# Reading a minibinder's interface with an ABM domain, edit by edit

The target is an ABM domain-containing protein from Gammaproteobacteria, possibly one domain of a longer chain.

Target sequence: MELNTDSGHVTVIIDVSFTESPEVVTAFIRDEQTPFIVNQGGDQLERFEWYLDEDSQSGTLIEAFHSPAAWEILADKVLGSPVNIRFGELFTINNFTVLGALTPKLNEKLQAMNPQIKSYVGGAC

Starting binder, 92 residues: SPPPSARELRRRARRELLIRLTREQLKVLRKLRELIEEAEEAGDEDDENVRAFIALLAGGLPANAAAFFQFNREDIERRIESAEADLAELEA

Here is the predicted structure of the unmutated complex.
């Protein structure tokens, strides 16, 4: 592992809640959303990982991209997909965090989602 | 020829899923194009139906920000062409 003093990576952390059963949301995540997103993301998508707390019916989705442009490319590819629409039906977004480098244009556009944005200052990967 | 392996059956199932989801996506994108065309013909740059449909589409994942998208005719046509190409490749 090497110290990275300059990173263009973007990580998106989405905290959600859901009212449908854990079985329904898990089936959606595993059988439809993940296969589609991974196929569309290709090498633009570095991480796509879901974590659920079934007792509280809450969850966290972590998405990582090697650049903000990679994020935009995936967003463009999934526009109008059934998995995007179904996500909105199943989940309420409670917190939206963006870590890393953003272009000024993208930063402005994200403000409508009330994101927590934090810049990269160092690390290793 | 020998019967398909379990791995081959999983690949076929994944391909069929992707075909179905891409076809559904195309229906949605074509509907958005129709709404944009209708709004343009009416001279309504801020059409409520277009905005409502875009908000529905933006309910998802990395695209959970409709702000990523420029919803003009040229952009939608390009996205439709891209999805049509994906579908053609999956069905080949």
């Amino acid at each position: 592992m090497e110290l990275n003093t300059d990173s263009g990576h973007v990580t998106v952390i989405i905290d959600v809640s859901f009212t449908e059963s854990p079985e329904v949301v898990t089936a959606f995540i595993r059988d439809e959303q993940t296969p589609f997103i991974v196929n569309q993301g290709g090498d633009q998508l570095e991480r796509f990982e879901w974590y659920l707390d079934e007792d509280s019916q809450s969850g966290t989705l972590i998405e990582a991209f090697h650049s903000p442009a990679a994020w935009e490319i995936l967003a463009d590819k999934v526009l109008g997909s059934p998995v995007n629409i179904r996500f909105g039906e199943l989940f309420t977004i409670n917190n939206f965090t963006v870590l890393g480098a953003l272009t000024p244009k993208l930063n402005e556009k994200l403000q409508a989602m009330n994101p927590q944005i934090k810049s990269y200052v160092g690390g290793a990967c | 020829s020998p019967p398909p392996s379990a791995r081959e059956l999983r690949r076929r199932a994944r391909r069929e899923l992707l075909i179905r989801l891409t076809r559904e996506q195309l229906k949605v994108l074509r509907k958005l194009r129709e709404l944009i065309e209708e709004a343009e013909e009416a001279g309504d740059e801020d059409d409520e139906n277009v905005r409502a449909f875009i908000a529905l589409l933006a309910g998802g994942l990395p695209a959970n920000a409709a702000a990523f998208f420029q919803f003009n005719r040229e952009d939608i046509e390009r996205r439709i062409e891209s999805a049509e190409a994906d579908l053609a490749e999956l069905e080949a």

The binder's first helix lies along target Glu32, Pro35, Phe36 and Asn39, then reaches the target loop from Leu79 to Ser81. Its second helix meets that loop and target Ile85, its third touches target Leu106, Lys109, Leu110 and Met113, and its fourth forms a salt bridge with target Asp76.

All structures and binding effects here come from computation, not measurement. Each candidate is made from and compared with the incumbent, the best design so far. Edited residues are always the binder's.

## Candidate 1: R14E, D86E

Arg14 in helix 1 grazes target Pro35, and Asp86 in helix 4 grazes target Gln40. Predicted binding is reduced. Glu14 finds no steady partner, Glu86 brushes target Asn39 and Gln40, and contacts with target Glu72, Asp76 and Met113 disappear elsewhere. Added negative charge may suit this acidic target poorly.

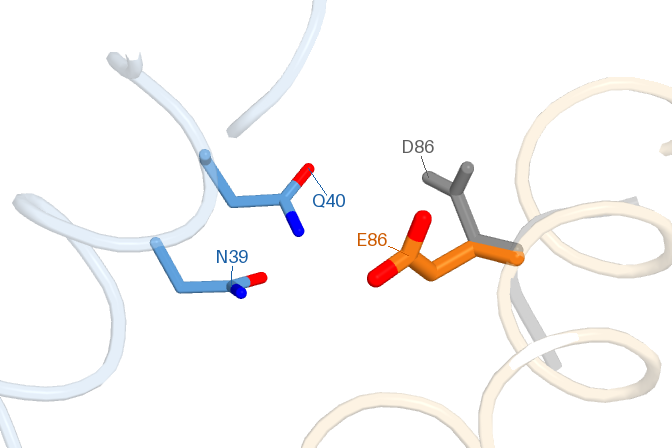
D86E near target Asn39 and Gln40, with the old side chain gray, the new one orange and target residues blue. The close-ups each come from a single predicted structure, whose polar contacts are dashed; some don't hold up in repeat predictions, and the text doesn't count them.

## Candidate 2: L18N, L61A, Q70M

Leu18 in helix 1 rests against target Phe36 and Asn39. In the loops, Leu61 contacts target Phe87 and Gln70 skims target Lys109. This candidate is far less likely to bind, by the model, and has no reliable placement. Removing two leucines plausibly costs hydrophobic contact.

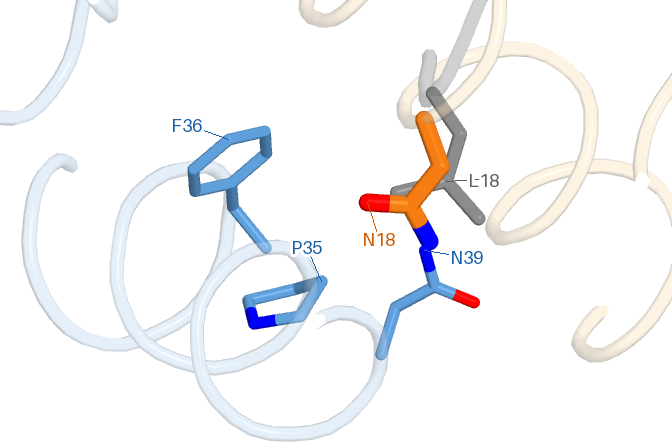
L18N beside target Pro35, Phe36 and Asn39.

## Candidate 3: L18K, L61F, D86S

The same leucines, against target Phe36, Asn39 and Phe87, change along with Asp86, near target Gln40. The candidate is predicted to bind far worse, with no dependable pose. Both polar replacements for Leu18 accompany large losses, though both come with edits to Leu61.

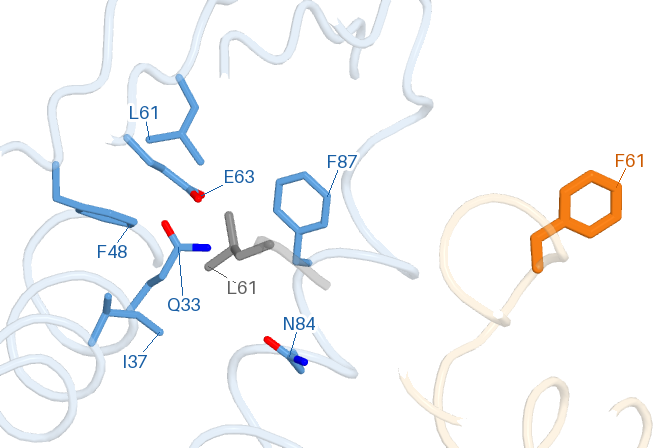
L61F laid onto the earlier pose, among target residues including Phe48, Asn84 and Phe87.

## Candidate 4: L57S

Leu57 in helix 2 lies against target Leu79, Gly80 and Ile85. Predicted binding is improved, giving a new incumbent. Ser57 keeps the contact with target Leu79 and gains a backbone-to-backbone hydrogen bond with target Gly80, although binder Asn64 leaves target Met113. The smaller side chain probably lets the backbones approach.

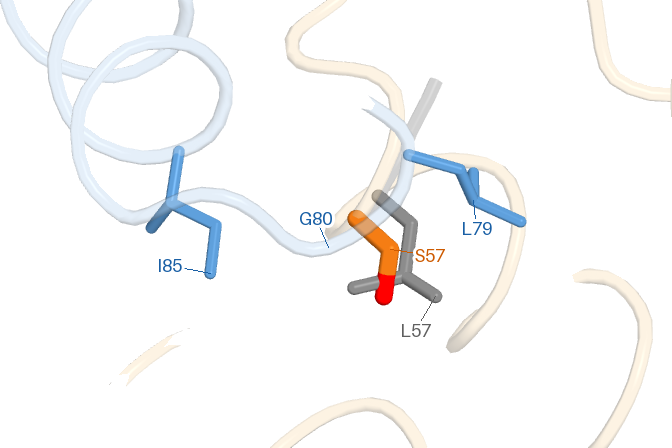
L57S with target Leu79, Gly80 and Ile85.

## Candidate 5: V28N, L56K

Val28 in helix 1 contacts target Gly80 and Ile85, while Leu56 in helix 2 just reaches that isoleucine. By the model, this candidate is more likely to bind, and both edits carry forward.

Asn28 hydrogen-bonds to target Gly80's backbone, and Lys56 settles against target Ile85, presumably through its hydrocarbon stem. Binder Ser57 gains a backbone hydrogen bond to target Asn84, and binder Leu61 meets target Met113. Satisfying exposed loop backbone may help, though neither edit is tested alone.

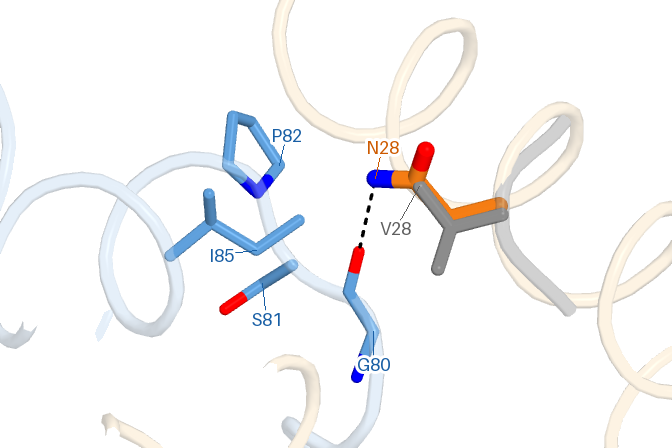
V28N beside target Gly80, Ser81, Pro82 and Ile85.

## Candidate 6: Q25I

Gln25 in helix 1 hydrogen-bonds to the backbone of target Lys77 and Leu79 and rests on target Gly80 and Ser81. Predicted binding is greatly reduced, and no trustworthy pose emerges. Isoleucine's side chain cannot make these bonds, which likely anchor the helix to the loop.

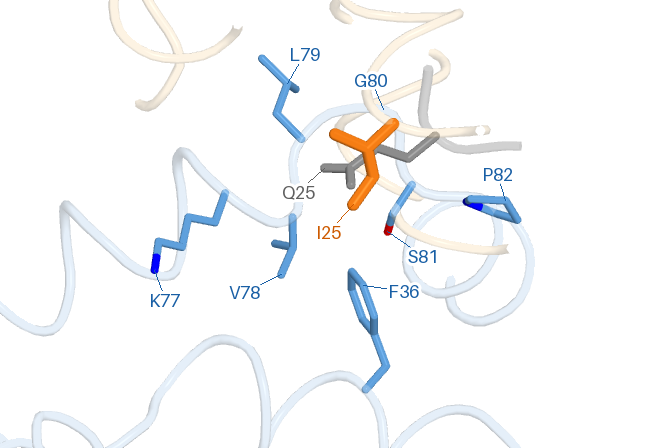
Q25I with target Phe36 and the stretch from Lys77 to Pro82.

## Candidate 7: L21V, F68H

Leu21 in helix 1 touches target Phe36 and Pro82; Phe68 in helix 3 touches target Ala75, Leu106, Lys109 and Leu110. The pair is predicted to bind worse. Val21 keeps both partners and adds target Val83, whereas His68 holds none steadily. That makes the more polar ring the likelier cause.

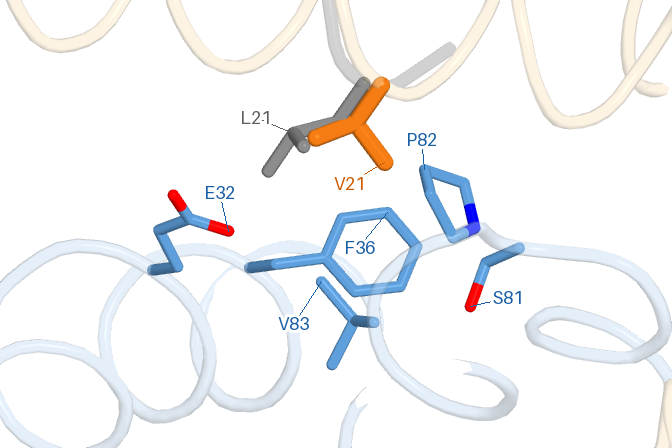
L21V near target Phe36, Pro82 and Val83.

## Candidate 8: L17E, F68Y, R79N

Leu17 in helix 1 lies on target Glu32 and Pro35, and Phe68 occupies the patch around target Leu106. Arg79 in helix 4 contacts target Leu79 and forms a salt bridge with target Asp76. The model finds binding far less likely.

The pose shifts: Glu17 has no steady contact, Tyr68 keeps only target Lys109, and Asn79 just brushes arginine's partners. A new salt bridge from binder Asp86 to target Lys77 apparently cannot offset three weakened sites.

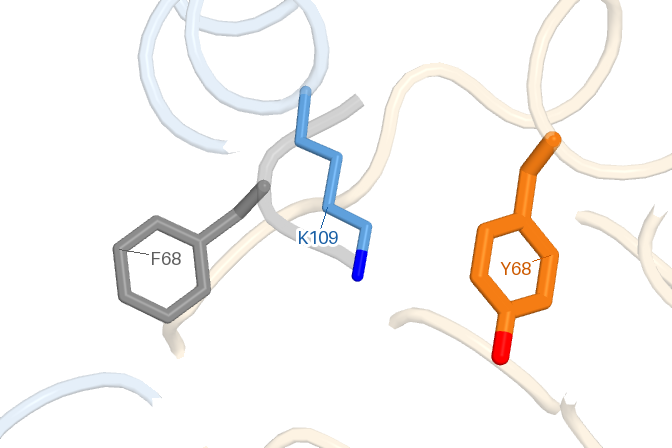
F68Y near target Lys109, with the old binder laid onto the new pose.

## Candidate 9: Q70N, D86N

Gln70 currently has no steady partner, and Asp86 skims target Gln40 and Lys77. Predicted binding is essentially unchanged, so the incumbent stays. Asn70 grazes target Lys109 and Asn86 hydrogen-bonds to target Gln40. Such peripheral bonds may gain little over bonds to water.

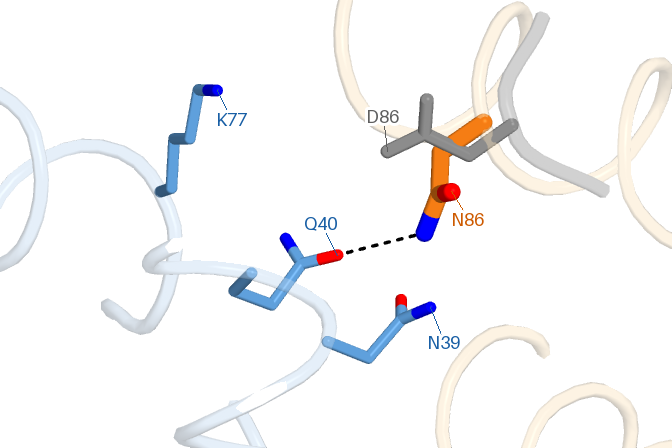
D86N with target Asn39, Gln40 and Lys77.

## Candidate 10: E24L, N64E, F71S

Glu24 in helix 1 contacts target Pro82, Asn64 in helix 3 contacts target Ala112, and loop residue Phe71 now has no steady partner. This candidate is predicted to bind better and becomes the incumbent.

Leu24 stays on the proline, Glu64 only grazes the alanine, Ser71 remains free, and binder Leu29 leaves target Leu79. Leucine may suit proline's nonpolar ring better than glutamate does, but the contacts do not explain the gain.

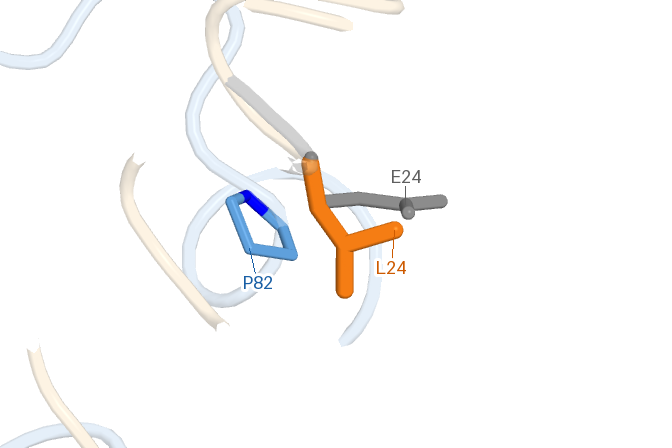
E24L against target Pro82.

## Candidate 11: F68D

Phe68 now sits against target Leu106, Lys109, Leu110 and Met113. Predicted binding is reduced. Asp68 makes no steady contact, and binder Arg78 loses its salt bridge with target Asp76. Histidine, tyrosine and aspartate all shed contacts here, suggesting that the patch prefers a wholly nonpolar side chain.

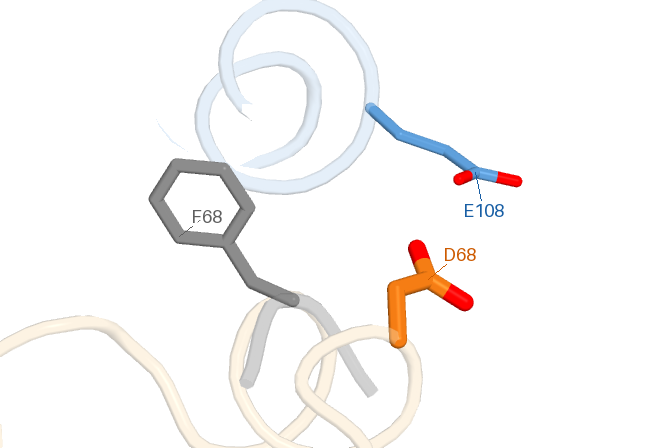
F68D near target Glu108, with the old binder laid onto the new pose.

## Candidate 12: K56A, R79M

Lys56 leans on target Ile85, while Arg79 pairs with target Asp76 and touches target Leu79. By the model, binding is less likely. Ala56 just skims target Asn84 and Ile85, Met79 keeps both neighbors without the salt bridge, and binder Phe68 leaves target Met113. Lost packing or lost charge could be responsible.

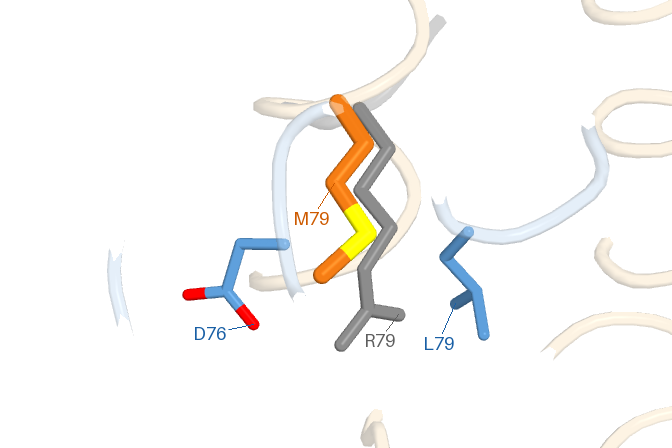
R79M with target Asp76 and Leu79.

## Candidate 13: D86E

Asp86 now hydrogen-bonds to target Gln40 and forms a salt bridge with target Lys77. The candidate is predicted to bind about as well, and the incumbent stays. Glu86 trades both links for a hydrogen bond to target Asn39. This tolerance points toward R14E as candidate 1's problem, although the background differs.

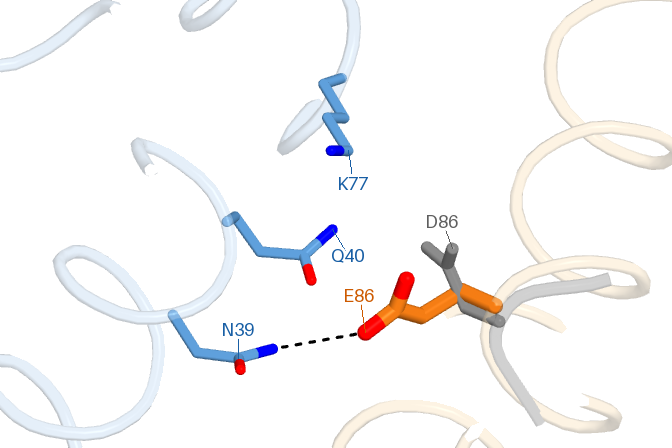
D86E among target Asn39, Gln40 and Lys77.

## Candidate 14: G59L

Loop residue Gly59 lightly touches target Asn84, Phe87 and Gly88. Predicted binding is reduced. Leu59 rests against target Asn84 and Phe87, so added packing does not explain the result. The loop may need glycine's small size or backbone freedom.

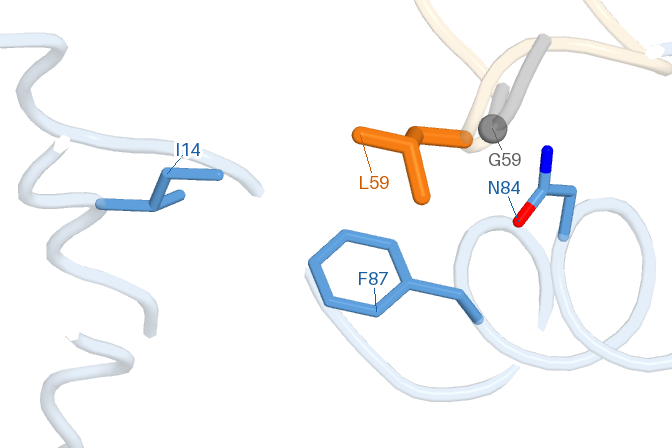
G59L near target Ile14, Asn84 and Phe87.

## Candidate 15: D47S, L61I, R79M

In the loops, Asp47 has no steady partner and Leu61 grazes target Ile93 and Met113; Arg79 pairs with target Asp76. This combination is predicted to bind worse.

Ser47 stays free, Ile61 contacts target Met113, and Met79 again packs without a salt bridge. Binder Phe68 and Phe69 lose target Leu110 and Leu79, respectively. Every candidate lacking Arg79 fares worse in prediction, implicating its charge, though never in isolation.

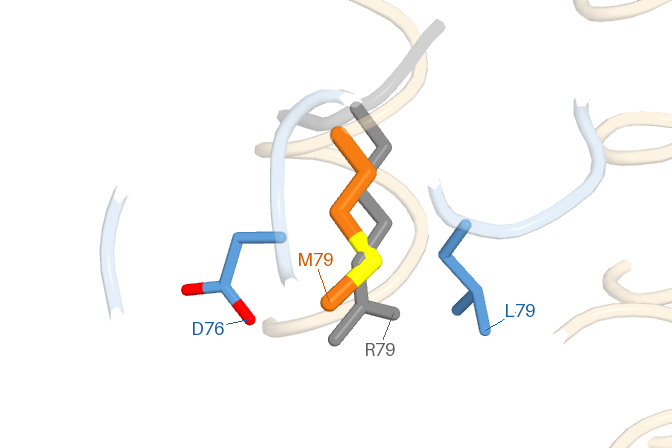
R79M beside target Asp76 and Leu79.

## Candidate 16: L21K, G60A, R78F

Leu21 contacts target Phe36 and Pro82, loop residue Gly60 skims target Asn84 and Gly88, and Arg78 in helix 4 pairs with target Asp76. Predicted binding is greatly reduced, with no reliable placement. Unlike valine, lysine brings charge to the hydrophobic site at 21, but the lost salt bridge or stiffer loop could also matter.

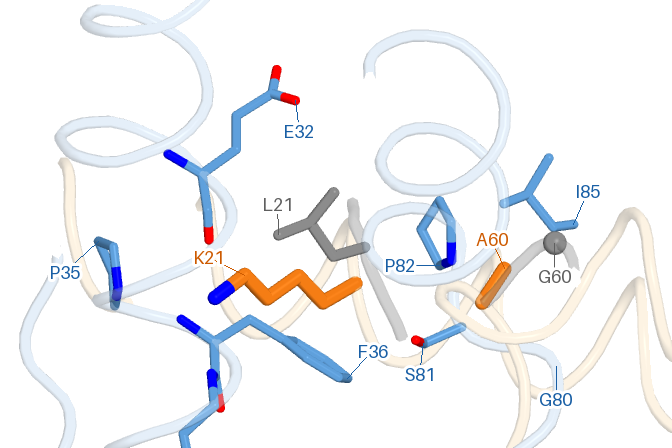
L21K and G60A laid onto the earlier pose, near target residues including Phe36, Pro82 and Ile85.

## What this target wants

Candidate 10 is the best design overall, carrying E24L, V28N, L56K, L57S, N64E and F71S. It is predicted to bind far better than the start, with a confidently modelled interface.

Final sequence: SPPPSARELRRRARRELLIRLTRLQLKNLRKLRELIEEAEEAGDEDDENVRAFIAKSAGGLPAEAAAFFQSNREDIERRIESAEADLAELEA

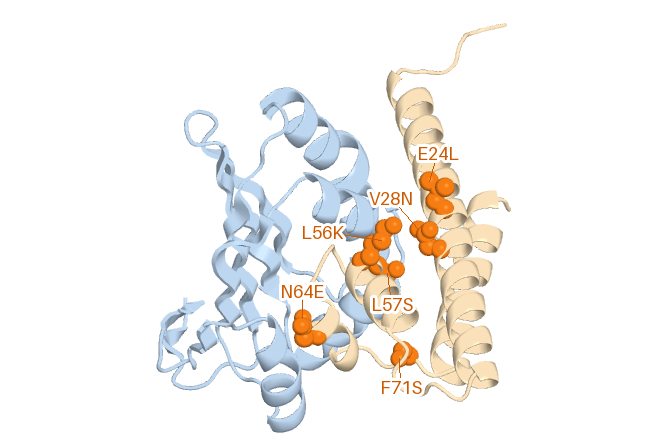
The final complex, with the target pale blue, the binder pale orange and changed side chains as orange spheres.

The predictions favor nonpolar side chains at binder positions 17, 18, 21 and 24, covering target Pro35, Phe36 and Pro82, and Phe68 against target Leu106, Leu110 and Met113. The target loop around Gly80 appears to want hydrogen bonds to its backbone, supplied by binder Gln25, Asn28 and the backbone of a small Ser57. The predictions also favor keeping binder Arg78 and Arg79 opposite target Asp76, while position 86 accepts several polar residues.

They disfavor polar groups on the hydrophobic patches, a nonpolar replacement for binder Gln25 and bulk at binder Gly59. The evidence is clearest at positions 25, 57, 59, 68 and 86, each edited alone; the rest is inferred from combined edits.